Client: How does a nanobody grip a site where greasy side chains lie among charged and polar ones? My target is a BrnT family toxin from Actinomycetota.

Target sequence: MVQIHRRVHERHPELDAGDVEAAWENYRFAAVRVPGEQEMRTGYDPHGRYIEMVGVLLADGVWLIYHAMTPPSKKTLKEIESARRRGY

Starting nanobody: ELQLVESGGGLVQAGGSLTVSCAASGRISDDRYWGWSRQAPGKERELVAGILLGIVHYYADSVKGRFTISRDNAKNTLYLQMNSLKPEDTAMYYCAAAEDPVAPLDDVDAMDYWGQGTQVTVSG

Consultant: It has to cover the nonpolar surface while leaving polar groups with partners or water. Each effect I describe rests on a model's assessment of a predicted interface, so structures and outcomes alike are computed, not measured. Numbering is sequential along each chain, with no antibody scheme.

At the start, the binder's CDR2 and CDR3 loops lie mainly against the target's strands, meeting at target Y66. Binder D31 and framework K64 form salt bridges with target R7 and E37, respectively. Each variant is built on and compared with the incumbent, the best design so far.

Client: Is D31E with D100Y likely to strengthen binding?

Consultant: No, it is predicted to weaken it greatly. In the incumbent, D31 in CDR1 pairs with target R7, while D100 in CDR3 has no steady contact. The variant cannot be placed reliably on the target, and this pair alone cannot show which change is responsible.

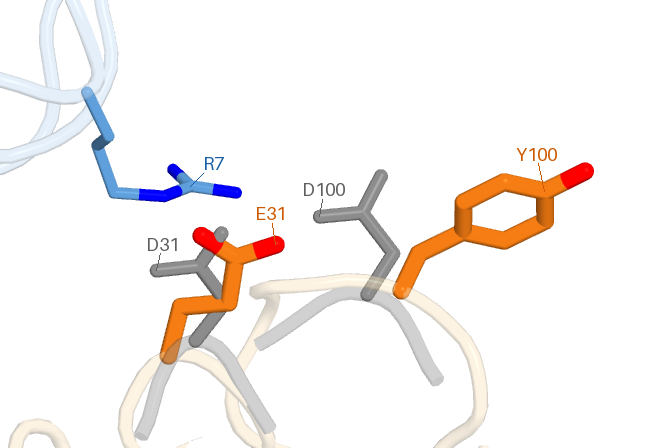
D31E and D100Y laid onto the earlier pose near target R7, with old side chains gray, new ones orange and target residues blue. Here and below, any dashes link polar atoms that lie close in one sampled model; only those that persist from model to model count as bonds in the text.

Client: With D31E alone, does the binder hold on any differently?

Consultant: Not really; the predicted hold is about the same, and the incumbent stays. The longer glutamate keeps the salt bridge and rests against target R7, but also nears the like charge of target E10. Binder V102 gains a backbone hydrogen bond to target R33. Gains and repulsion may cancel, which points to D100Y, alone or in combination, as the earlier problem.

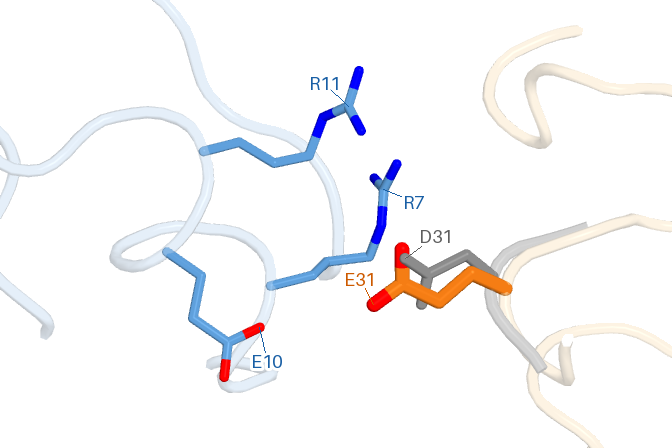
D31E with target R7, E10 and R11.

Client: What happens to binding in the P104Y variant?

Consultant: It is predicted to go down. This CDR3 proline lies against target R33. Tyrosine keeps that contact and adds packing and a hydrogen bond with target E79, so the contacts don't explain the decline. Perhaps proline's ring holds the loop in a useful shape.

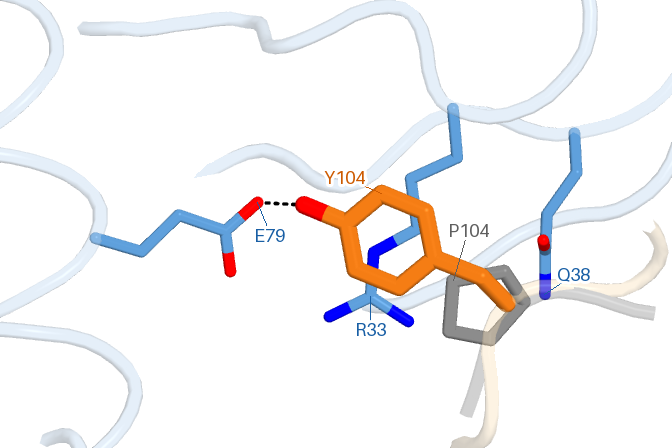
P104Y with target R33, Q38 and E79.

Client: Can I28T with R32Y out-bind the incumbent?

Consultant: No, they roughly tie in the prediction, so neither change is kept. Neither CDR1 position touches the target steadily, before or after. Elsewhere, binder L52 gains contact with target V56, and binder L53 with target R7, while the salt bridges from binder D31 and K64 disappear. The added packing may offset the lost charge pairs.

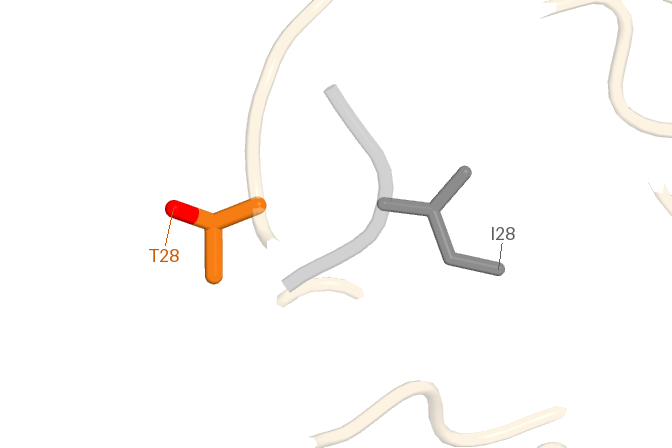
I28T, with no target residue close enough to be drawn.

Client: Is L53V likely to strengthen binding?

Consultant: No, the model has it weakening. Like leucine, valine at this CDR2 position touches target H5 and Y66. Binder V102 gains a backbone hydrogen bond to target R33, but binder V56 loses contact with the target's own V56. A shorter side chain, branched nearer the backbone, may seat the loop less snugly.

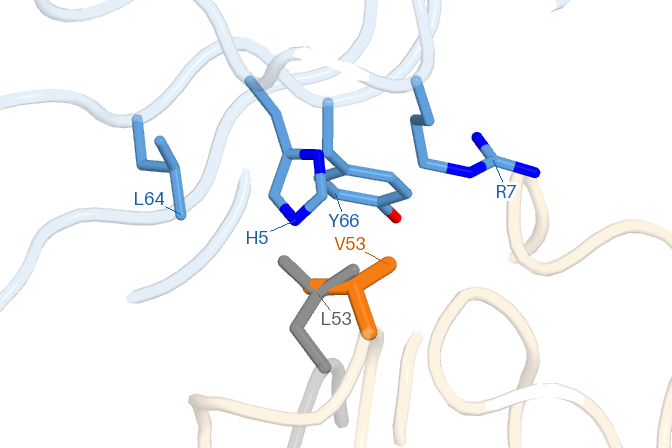
L53V with target H5, R7, L64 and Y66.

Client: If we swap in L52T, does the hold change?

Consultant: Yes, the predicted hold is far weaker. L52 in CDR2 leans on the aromatic ring of target Y66, and with threonine no dependable bound arrangement emerges. A smaller, more polar side chain probably covers that ring poorly.

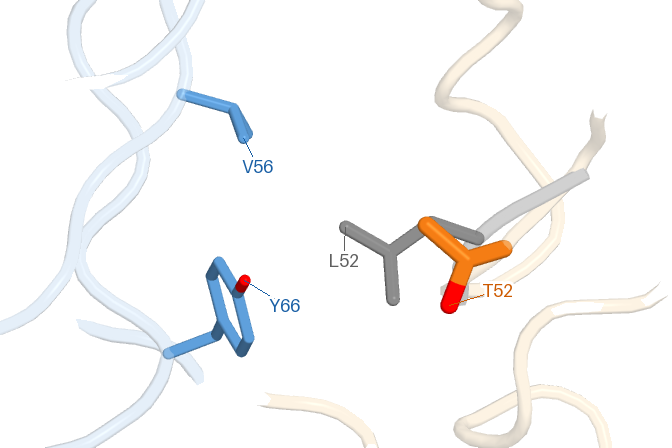
L52T with target V56 and Y66.

Client: What happens to binding with V102W?

Consultant: It is expected to drop. Valine in CDR3 touches target H67. Tryptophan also reaches target E52 and K75 and makes a backbone hydrogen bond to target R33. Other contacts appear, including a salt bridge from binder D100 to target K75, but both original salt bridges and the contact between the two V56 residues vanish. The bulky ring may win local contacts by displacing the rest of the interface.

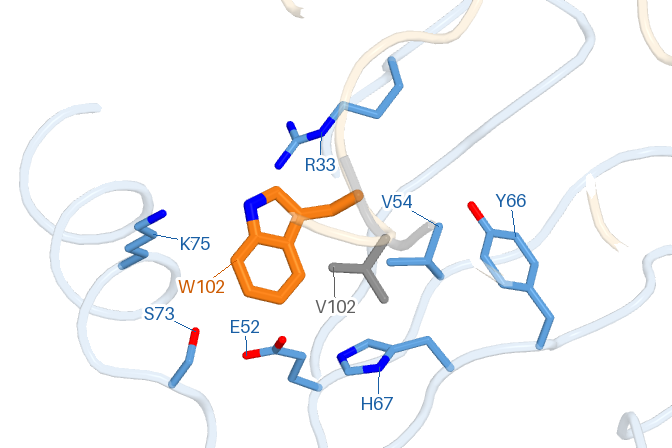
V102W with target residues including R33, E52, H67 and K75.

Client: Can A103G with D106N out-bind the incumbent?

Consultant: Yes, it is predicted to, and it becomes the new incumbent. In CDR3, position 103 keeps its backbone hydrogen bond to target Q38, and position 106 still only grazes target V34, so these contacts offer no explanation. A freer backbone or the removal of a negative charge might help, but I can't separate them.

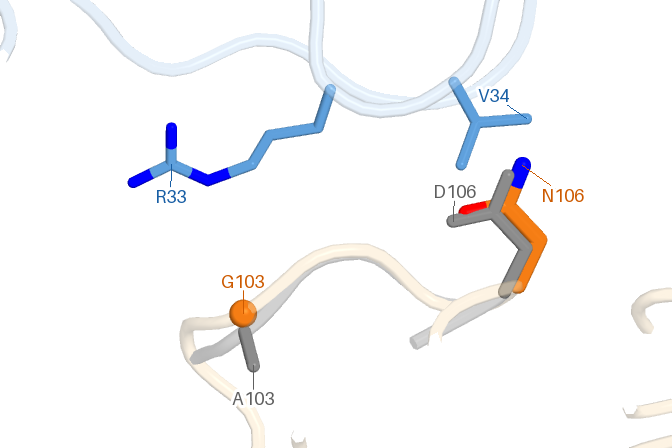
A103G and D106N with target R33 and V34.

Client: Is P104A with L105Q likely to strengthen binding?

Consultant: No, a large loss is predicted. In the incumbent's CDR3, P104 rests on target R33, and L105 meets target Q38 through both packing and a backbone hydrogen bond. The variant has no trustworthy placement. Lost rigidity, lost nonpolar surface or both could be responsible.

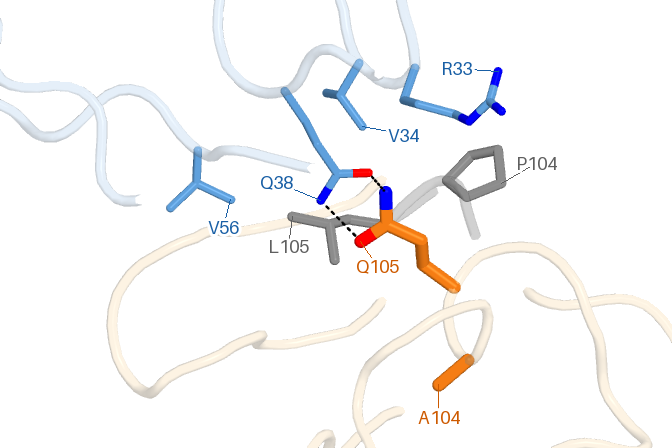
P104A and L105Q with target R33, V34, Q38 and V56.

Client: If the binder carries V56G, does it hold on differently?

Consultant: Yes, it loses much of its modelled hold. This CDR2 valine meets V56 on a target strand, whereas glycine has no side chain and makes no lasting contact. That small hydrophobic contact seems important, though glycine may also loosen the loop.

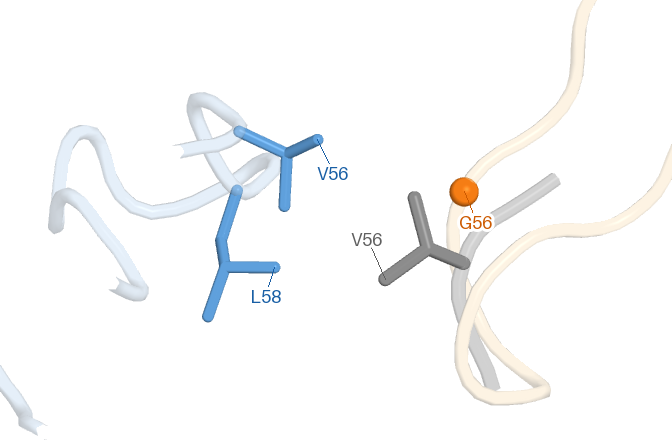
Binder V56G with target V56 and L58.

Client: What happens to binding with L53Q and V102Q together?

Consultant: It falls steeply in the prediction. In the current incumbent, L53 touches target H5, L64 and Y66, while V102 touches target V54 and H67 and has a backbone hydrogen bond to target R33. With two glutamines, the model cannot settle on a complex. Long polar side chains may suit these partly nonpolar surfaces badly, but neither change is isolated.

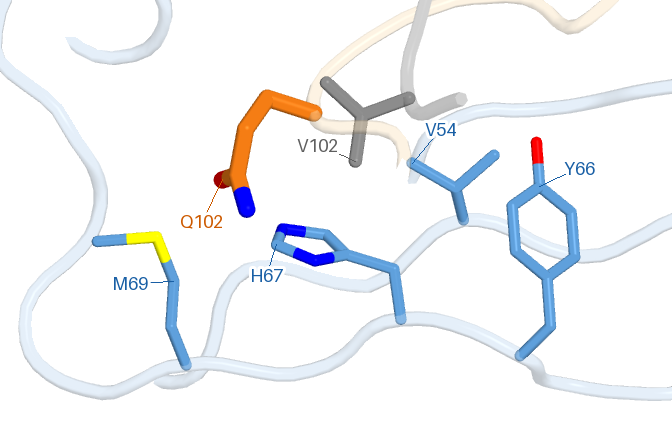
V102Q with target V54, Y66, H67 and M69.

Client: Can L105Q alone out-bind the incumbent?

Consultant: No, it is predicted to fall far short. Glutamine loses leucine's packing and backbone hydrogen bond with target Q38 and finds no steady replacement. The binder shifts, parting its V56 from target V56 and its V102 from target H67. Leucine probably anchors the loop, and this change could account for the earlier loss even without P104A.

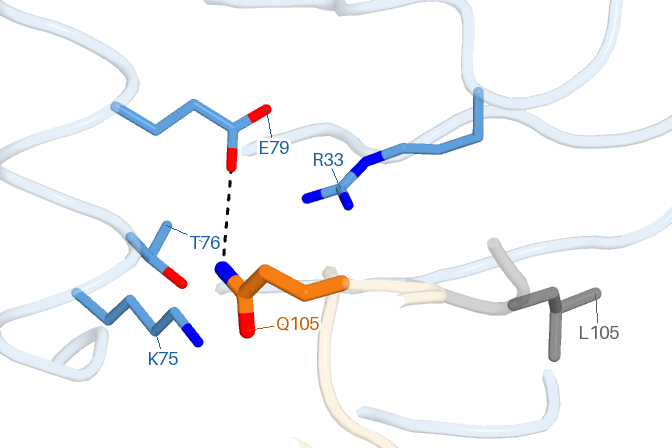
L105Q, with the old binder laid onto the new pose near target R33, K75, T76 and E79.

Client: Is V102T likely to strengthen binding?

Consultant: Yes, that is the prediction, and this variant becomes the incumbent. Threonine keeps the backbone hydrogen bond to target R33 and the contact with target H67, though not with V54. Binder D31 also loses packing against target R7 and a salt bridge to target R11, so the contacts don't account for the gain. Threonine has nearly valine's shape, and its hydroxyl may suit the partly polar surroundings.

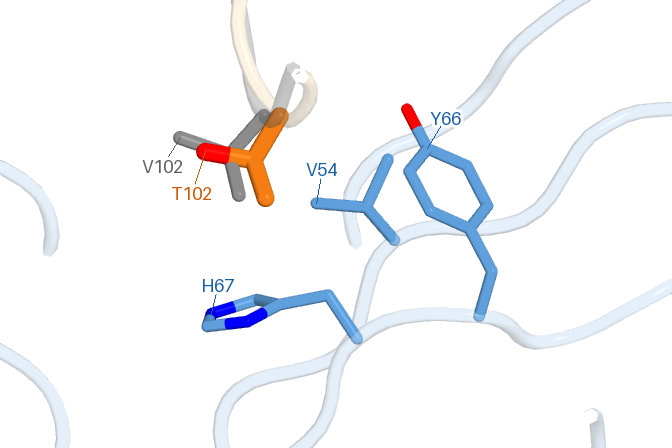
V102T with target V54, Y66 and H67.

Client: If we swap in P101N and L105P, does the hold change?

Consultant: Yes, the computed hold is much weaker. These CDR3 residues each supply packing and a backbone hydrogen bond, P101 with target Y66 and L105 with target Q38. The variant's position on the target is uncertain. Asparagine frees a constrained backbone, while proline removes a backbone NH, and either could upset the loop's pairing.

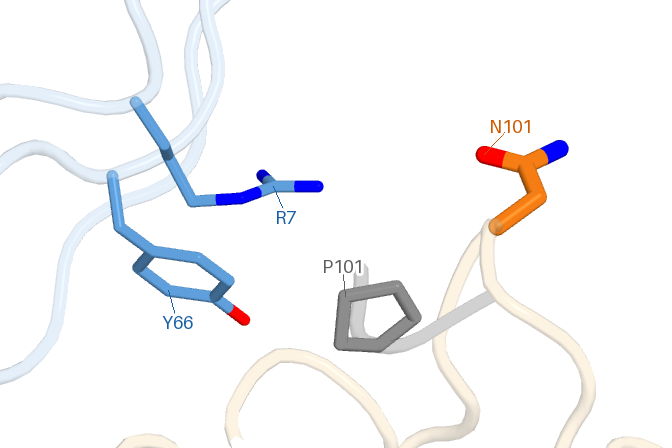
P101N laid onto the earlier pose near target R7 and Y66.

Client: What happens to binding with L53I and N106I?

Consultant: It is predicted to drop sharply. In the incumbent, L53 lies against target H5 and Y66, and N106 now rests on target V34. The variant yields no reliable complex. Isoleucine branches near the backbone, as valine does in L53V, so shape may matter at 53, but N106I could also be the cause.

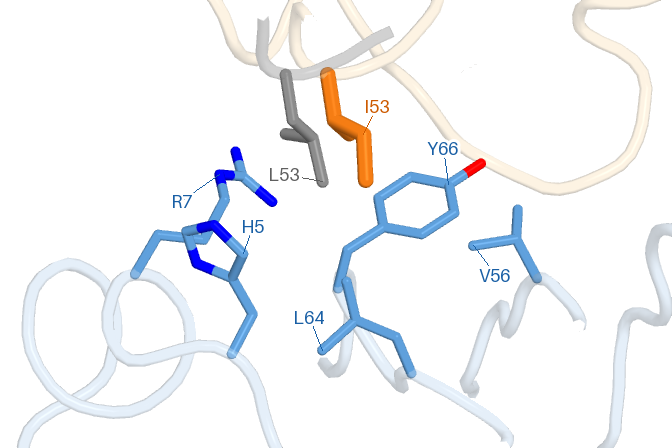
L53I with target H5, R7, V56, L64 and Y66.

Client: Can G103Q with D109N out-bind the incumbent?

Consultant: Yes, in the prediction it can, and both changes are kept. Position 103 retains its backbone hydrogen bond to target Q38, while 109, also in CDR3, has no steady contact either way. Binder D31 regains packing against target R7. The contacts leave the cause unclear, and neither change can take the credit alone.

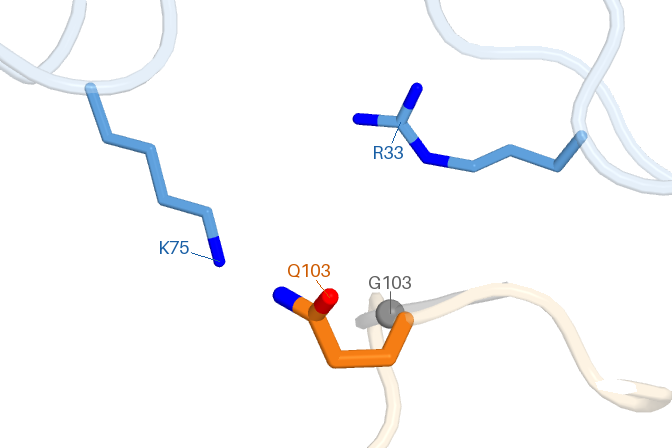
G103Q with target R33 and K75.

Client: Which design comes out best overall?

Consultant: That one, which differs from the start by V102T, A103Q, D106N and D109N. Its predicted binding is far better than the start's, and its interface is modelled with confidence.

Final sequence: ELQLVESGGGLVQAGGSLTVSCAASGRISDDRYWGWSRQAPGKERELVAGILLGIVHYYADSVKGRFTISRDNAKNTLYLQMNSLKPEDTAMYYCAAAEDPTQPLNDVNAMDYWGQGTQVTVSG

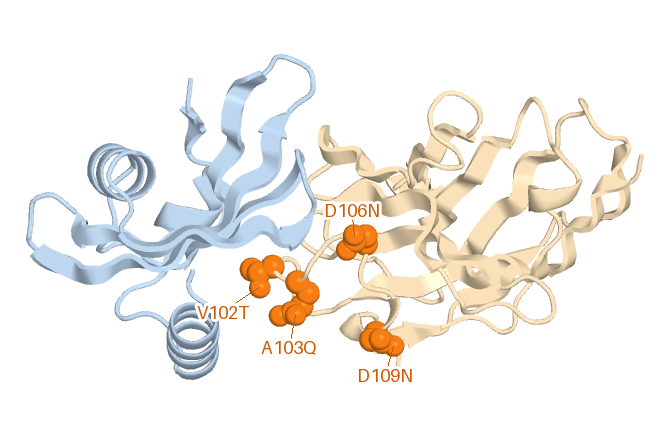
The whole final complex, with the target pale blue, the binder pale orange and side chains that differ from the start as orange spheres.

Client: So what does this target want from a binder?

Consultant: The predictions favor a nonpolar CDR2, with L52 and L53 against target Y66 and a valine against target V56. Salt bridges to target R7 and E37 accompany this patch, and either acidic residue serves at binder 31.

In CDR3, they favor backbone hydrogen bonds to target Y66, R33 and Q38. The best loop keeps prolines at 101 and 104, a compact threonine at 102 and leucine at 105. Position 103 makes its bond as alanine, glycine or glutamine. Neutral asparagines at 106 and 109 appear in improved variants, though only alongside other changes.

The predictions argue against shrinking the CDR2 side chains, putting polar residues at 52 or 105, or placing large aromatics at 102 or 104, even when those rings add contacts.